Q: The target is a DinB-like domain-containing protein from Eubacteriales, possibly just one domain of it, and the binder is a 76-residue minibinder.

Target sequence: MRDINERLNYLIQTVPAKAGQYSEQEFSARKDGGWSKKEIMGHLCDSASNNCHRLIRIQFEKQPFVIVPYDQNNWVLMQDYHGMPLDEIISLWTVLNKHILRVISKIPDEKLGYVCDLGDNKSCTLLEWVQDYLGHLEHHLKQIFGISEL

Starting binder: FPLYYYDAGLTSEQFDELRAIYEELERLDAADAEDGDDSGEYTRADRLLDVIDDALDRGSEDDAVEAARRFAEAEA

Computed backbone of the complex, before any changes:
């Protein structure tokens, strides 16, 4: 857990400045049929929102905790991240991930083995889900900034 | 194989196939590392994840599986 917390804190401290080096136009550019960098950043905000609820609920709800997928494309569309100012998305991302860090940092060690139900007889632990949250975050940040920037 | 693909709308069969492809690419990456032919931070397995994401963004879950198959064949 300490390494996860340190890495997440590092990203929270460094990503806003990196994103701020881009113009609105650079972040808003869409490839054919795909999300712009701004929409990928918005997707990370949606990931933080959904996973904040999951990380809290698994700690007190009946185990196994059922992971229910959310409609990622409709979330990005309904949020209209494409039309949202870049500085507002950066601020939202920052605040949401600071809060995730607070939630994660307060999980008692005895709860890290709590079970998530992924469906079809597949499961993982709370620790594995927390590790996956960071991995997803890093994966998309590499898509936005490039492999060597983090 | 990343668990966050459970949020991507894949069927269980699609998820299992993508995981199997990913694990095979991890084995090829590991073999290259032992032979001193290491790709470092951007392995075959890492590139597969970008292929999957691009296909999901542009098309469907079926398109992601097909793109992953083609990528794995090219890397074999």
């Amino acid at each position: 857990m300490r390494d996860i917390n340190e890495r997440l804190n590092y990203l929270i401290q460094t990503v806003p400045a990196k994103a701020g080096q881009y113009s609105e136009q650079e972040f808003s550019a869409r490839k054919d049929g795909g999300w712009s960098k701004k929409e990928i950043m918005g997707h990370l905000c949606d990931s933080a929102s959904n996973n904040c609820h999951r990380l809290i609920r698994i700690q007190f709800e009946k185990q196994p905790f059922v992971i229910v997928p959310y409609d990622q494309n409709n979330w990005v569309l309904m949020q209209d991240y494409h039309g949202m100012p870049l500085d507002e998305i950066i601020s939202l991302w920052t605040v949401l991930n600071k809060h995730i860090l607070r939630v994660i940092s307060k999980i008692p060690d005895e709860k890290l083995g709590y079970v998530c139900d992924l469906g079809d007889n597949k499961s993982c632990t709370l620790l594995e889900w927390v590790q996956d949250y960071l991995g997803h975050l890093e994966h998309h940040l590499k898509q936005i900034f490039g492999i060597s920037e983090l | 194989f990343p668990l966050y693909y459970y949020d991507a709308g894949l069927t269980s069969e699609q998820f299992d196939e993508l995981r199997a492809i990913y694990e095979e690419l991890e084995r090829l990456d590991a073999a290259d590392a032992e032979d001193g032919d290491d790709s470092g931070e951007y392995t075959r397995a890492d590139r597969l994840l970008d292929v999957i994401d691009d296909a999901l963004d542009r098309g469907s879950e079926d398109d992601a599986v097909e793109a992953a198959r083609r990528f794995a064949e090219a890397e074999a």

What is the site like?

A: It is largely helical, including target residues R54, Q72, N73, D132, H136, H139 and Q143. Strands contribute L118 and K122, and loops add W35, D120 and I147. The structures and binding effects described here may be plausible, but all are computed and none is measured.

Q: Each variant is compared with the template, the best design so far. What does L49→R do in the binder's third helix?

A: Predicted binding is reduced. L49 rests against the target's H139, but with arginine the binder cannot be placed reliably, so the structural cause is uncertain.

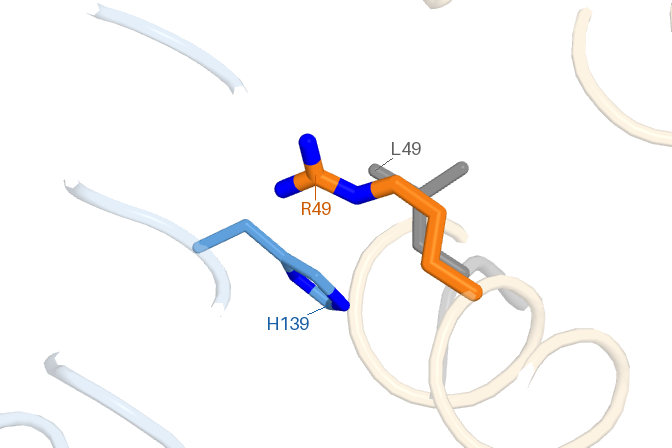
L49→R near target H139, with the old side chain gray, the new one orange and target residues blue. Only one of the repeated predictions is pictured each time, with dashes for its possible hydrogen bonds; the description keeps to bonds found in a majority of the models.

Q: What about Y4→W in the first helix?

A: This variant is expected to be a stronger binder. Y4 lies against the target's D132, H136 and H139, and its backbone hydrogen-bonds to D132. Tryptophan keeps all of this and also reaches G135. Glycine has no side chain, which probably leaves room for the broader ring to settle against the target helix. The variant becomes the template.

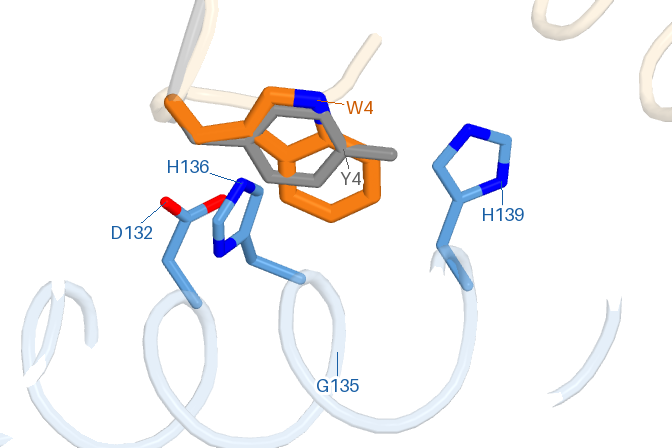
Y4→W with target D132, G135, H136 and H139.

Q: And D16→W in the second helix?

A: It is expected to hurt. The binder's D16 forms a salt bridge with target K122, whereas tryptophan only leans against that lysine. A bulky ring seems a poor substitute for a polar partner to the charged tip.

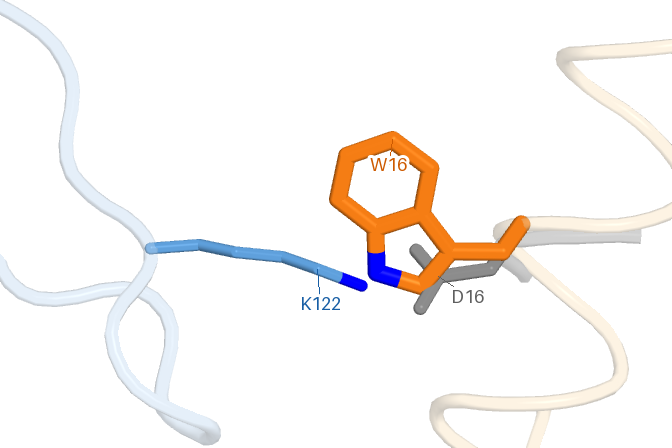
D16→W beside target K122.

Q: How does L49→N fare?

A: It is predicted to be severely damaging. Leucine's contact with target H139 gives way to a model with no trustworthy binding arrangement. Asparagine is less hydrophobic and less suited to a helix, and either could matter, though such an uncertain structure cannot settle it.

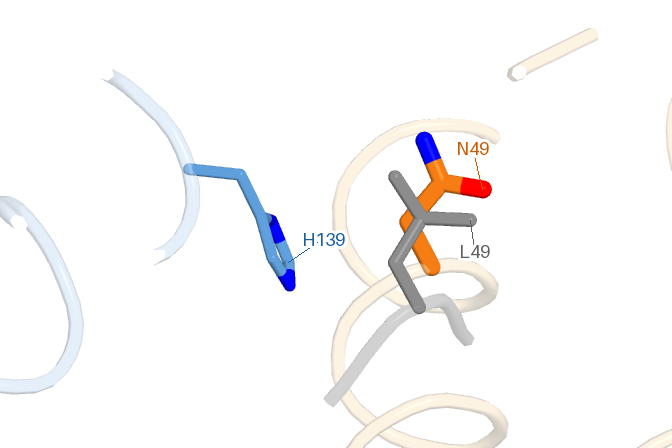
L49→N near target H139.

Q: What happens with Y42→I, in a binder loop?

A: Predicted binding is essentially unchanged. Isoleucine touches the target's I147 as tyrosine does, so this contact apparently needs no aromatic ring. Elsewhere, binder E41 loses touch with I147, and the backbone of binder L56 gains a hydrogen bond to target N73. The template keeps Y42.

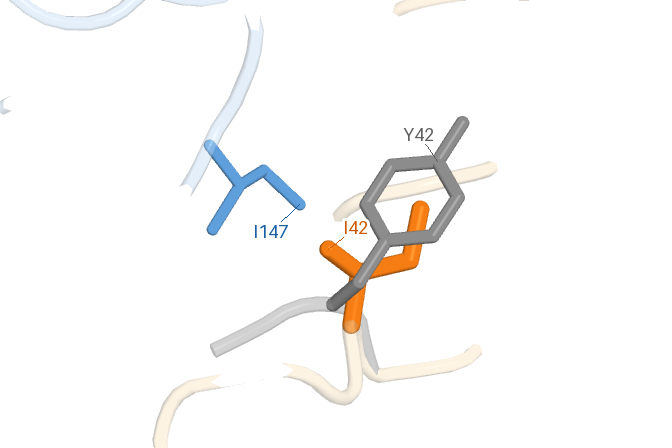
Y42→I beside target I147.

Q: And D16→N?

A: This is predicted to be tolerated, with no real gain, so D16 stays. The salt bridge to target K122 becomes a hydrogen bond. Binder S12 loses its own hydrogen bond to that lysine, and the positively charged binder R19 comes near it. Taken with the tryptophan result, this suggests that a small polar group suffices at position 16, even without a charge.

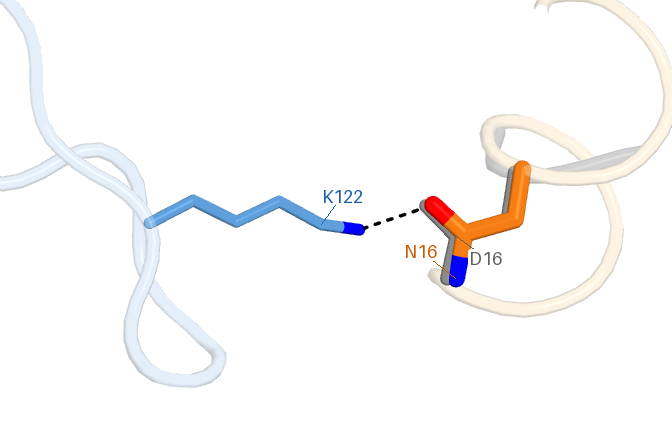
D16→N beside target K122.

Q: What does L56→I do in the third helix?

A: It leaves predicted binding about the same and is not adopted. L56 only grazes target N73, while I56 hydrogen-bonds to it through the backbone. That bond also appears with Y42→I, so it does not require isoleucine at 56.

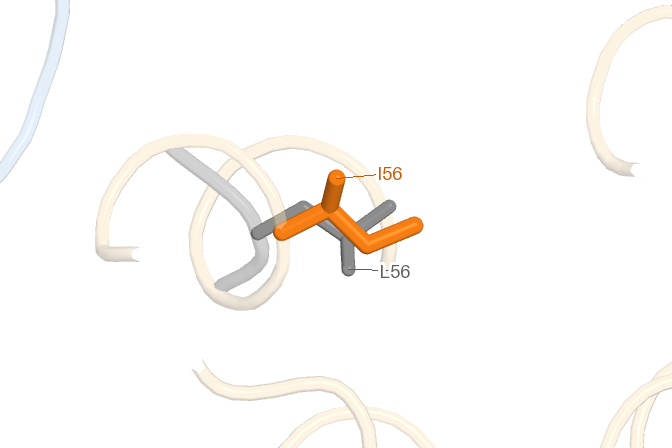
L56→I, with no target residue near enough to be drawn.

Q: How about A8→V in the first helix?

A: The variant is expected to be a weaker binder. Both residues merely brush the target's Q72, so the contacts offer no explanation. One possibility is that valine, branched close to the backbone, suits the helix less well than alanine.

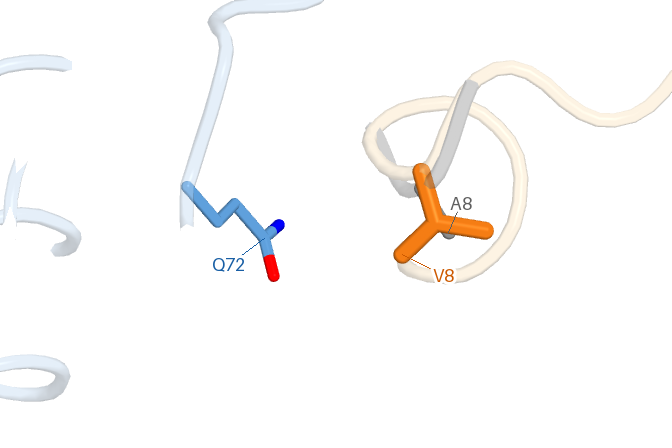
A8→V near target Q72.

Q: And D53→N in the third helix?

A: Predicted binding is reduced. D53 hydrogen-bonds to target H139 and Q143, while asparagine just rests against H139. The wider interface shifts too: binder Y6 leaves target K122, meets P69 and hydrogen-bonds to the backbone of L118. Binder F15 now touches K122, and binder E41 and Y42 let go of target I147. Aspartate accepts hydrogen bonds through both side-chain oxygens, and replacing one with a donor may undo an anchor for this pose.

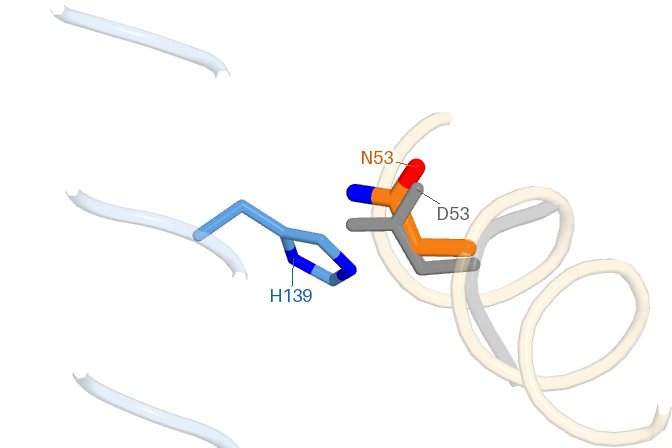
D53→N near target H139, with the old binder overlaid on the new pose.

Q: What comes of D57→Q, further along that helix?

A: Predicted binding is greatly improved. D57 simply lies against the target's W35. Glutamine keeps that contact and adds a hydrogen bond to the W35 backbone, probably helped by its longer reach and an amide that can donate as well as accept. The binder's L56 backbone also bonds to target N73, and binder R19 approaches target K122, but both changes occur in neutral variants too, making the W35 bond the likelier cause. This becomes the template, carrying W4 and Q57.

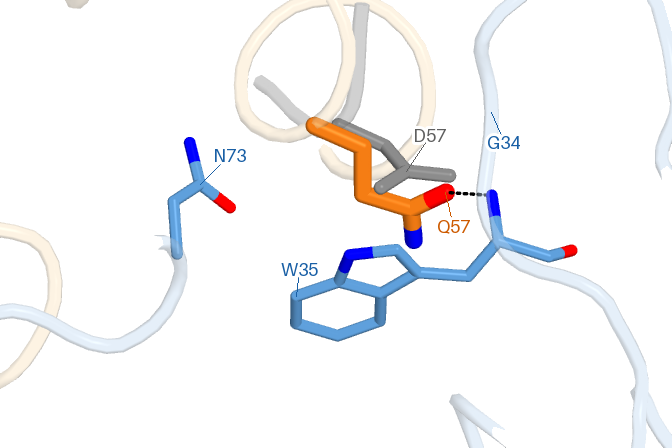
D57→Q with target G34, W35 and N73.

Q: What about A30→E in the second helix?

A: Predicted binding hardly changes. Neither residue makes lasting contact with the target, so the added charge has no evident partner there. A30 stays.

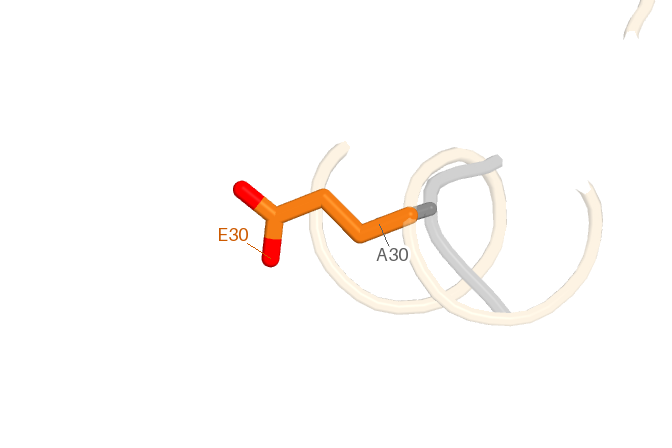
A30→E, with no target residue within drawing range.

Q: And A67→S in the fourth helix?

A: It is expected neither to help nor to hurt, and is left out. Alanine and serine both sit off the interface.

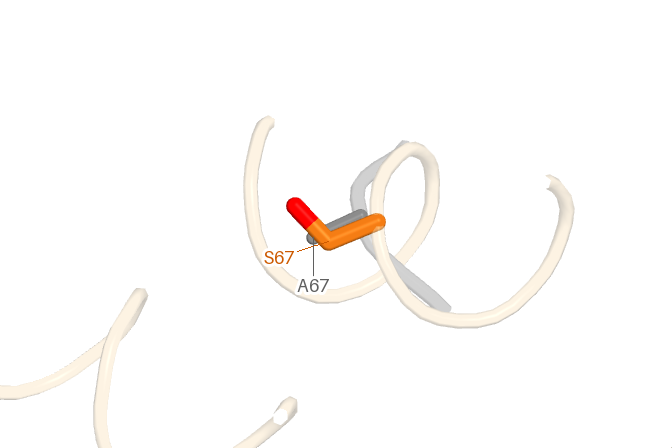
A67→S, with no target residue close enough to show.

Q: How does D38→E fare, in a binder loop?

A: It is predicted to be tolerated, without benefit. Neither acidic side chain engages the target consistently. Binder R58 picks up a contact with target G33, to no apparent effect, and the template keeps D38.

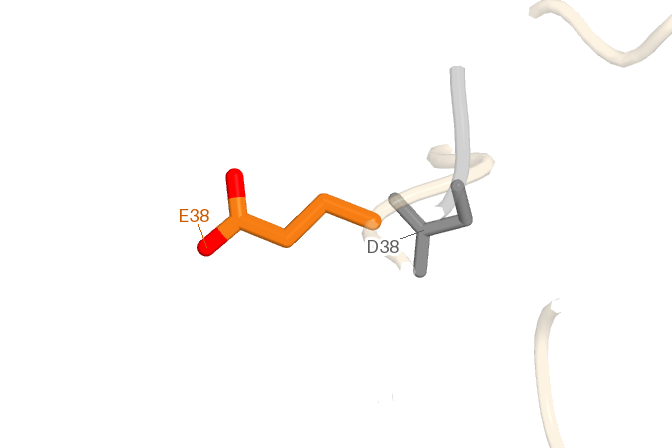
D38→E, with no target residue nearby to draw.

Q: What does L49→F do?

A: This mutation is expected to hurt. Phenylalanine still meets target H139, as leucine does, so the contacts alone don't account for it. Hydrophobicity seems insufficient here, and a rigid, flat ring may fit less well than leucine's branched tip.

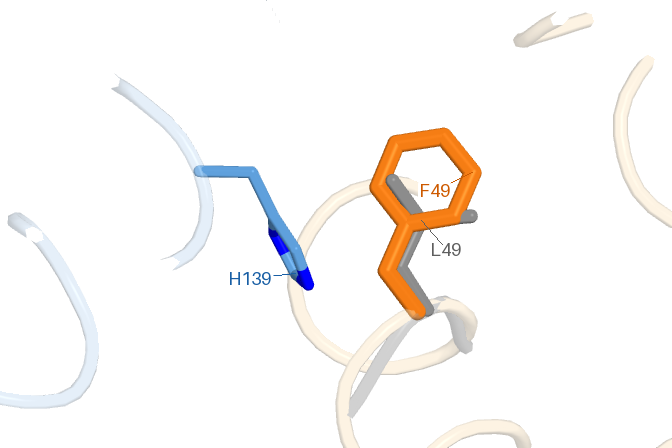
L49→F beside target H139.

Q: And L49→R, now on the template with W4 and Q57?

A: It is expected to be a much weaker binder. Arginine lies against target H139 in leucine's place, while binder R58 loses contact with target D32 and binder R19 moves away from target K122. Since arginine, asparagine and phenylalanine all lower predicted binding, this spot probably favors leucine's particular combination of size, shape and nonpolar surface.

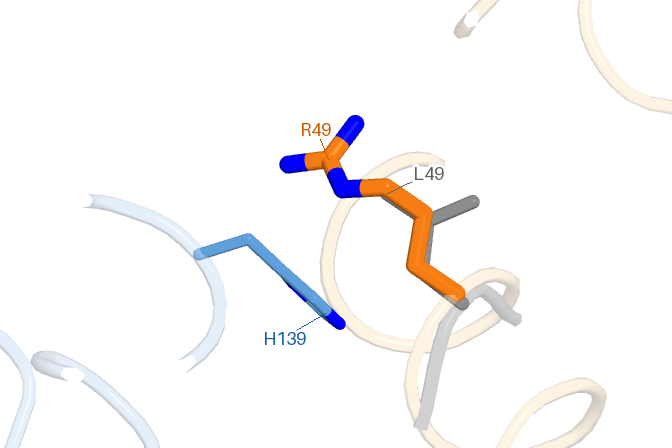
L49→R in the updated template, beside target H139.

Q: What happens with Y6→E in the first helix?

A: Predicted binding is about unchanged. Y6 rests against target L118 and K122. Glutamate keeps the L118 contact and forms a salt bridge with K122, but binder D16 loses its bridge to that lysine, and binder R19 is no longer near it. The lysine effectively swaps partners, which may be why nothing is gained. Y6 stays.

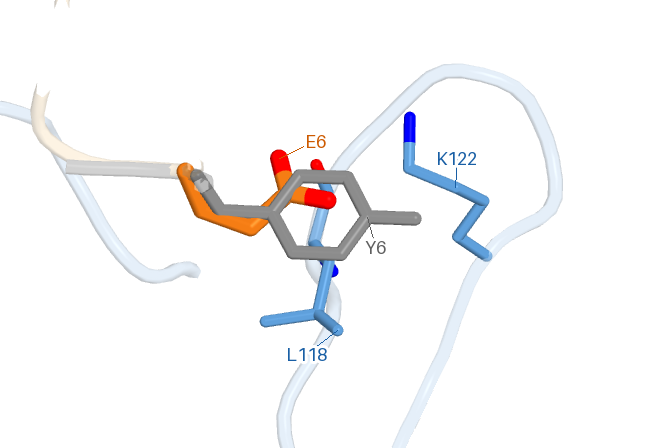
Y6→E with target L118 and K122.

Q: How about G40→P, in a binder loop?

A: The mutation is predicted to be neutral and is not carried forward. Neither residue has a persistent target contact, and the loop appears to accommodate proline's stiffer backbone.

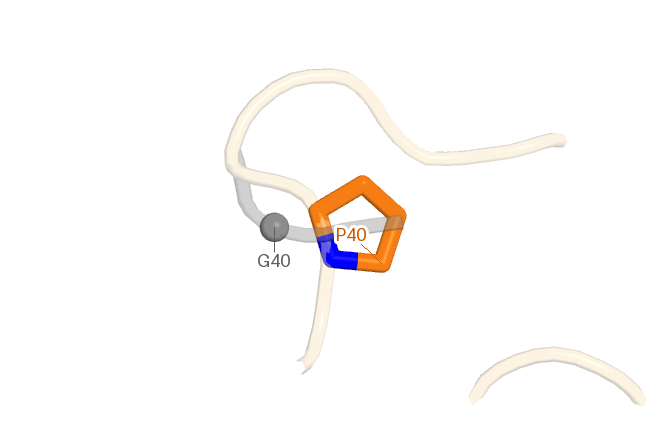
G40→P, with no target residue close enough to appear.

Q: And D50→E in the third helix?

A: It is predicted to be damaging. D50 hydrogen-bonds to the target's Q143, whereas glutamate makes only glancing contact. The charge is the same, so the extra length likely carries the carboxylate out of position.

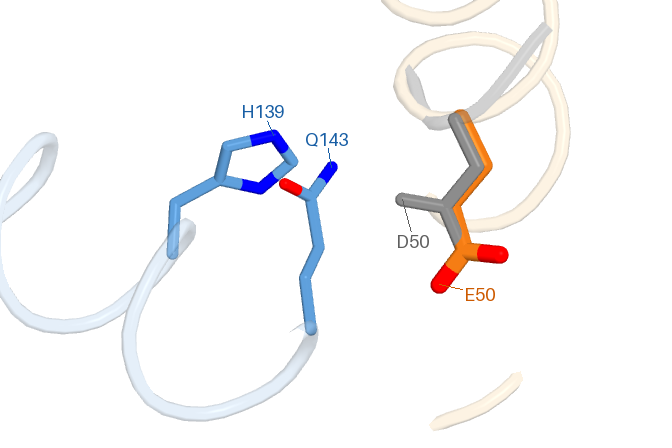
D50→E with target H139 and Q143.

Q: Which design is best overall?

A: The one carrying Y4→W and D57→Q. It is expected to be a much stronger binder than the start, and its interface is modelled with confidence.

Final binder: FPLWYYDAGLTSEQFDELRAIYEELERLDAADAEDGDDSGEYTRADRLLDVIDDALQRGSEDDAVEAARRFAEAEA

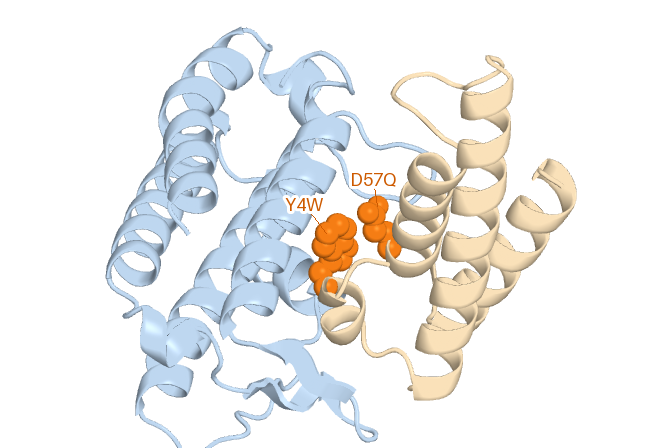
The whole final complex, with the target pale blue, the binder pale orange and side chains that differ from the start as orange spheres.

Q: So what does this target want from a binder?

A: The predictions favor a broad aromatic ring at binder position 4, with tryptophan covering target D132, G135, H136 and H139, and glutamine at 57 to reach the backbone of target W35. Along the third helix they favor leucine at 49 against H139, aspartate at 50 for Q143, and aspartate at 53 for H139 and Q143. Position 16 suits a small polar partner for target K122, either aspartate or asparagine.

Binder L3, against target C124, W129 and D132, and binder D7, salt-bridged to target R54, also contribute to the modelled interface, though no variant tests them. Binder positions 6, 42 and 56 accept the substitutions tried, as do 30, 38, 40 and 67 away from the interface, all without predicted gain.

The predictions argue against arginine, asparagine or phenylalanine at 49, tryptophan at 16 and valine at 8. They also discourage lengthening D50 to glutamate or turning D53 into asparagine, since even these conservative mutations lose the modelled hydrogen bonds to the target.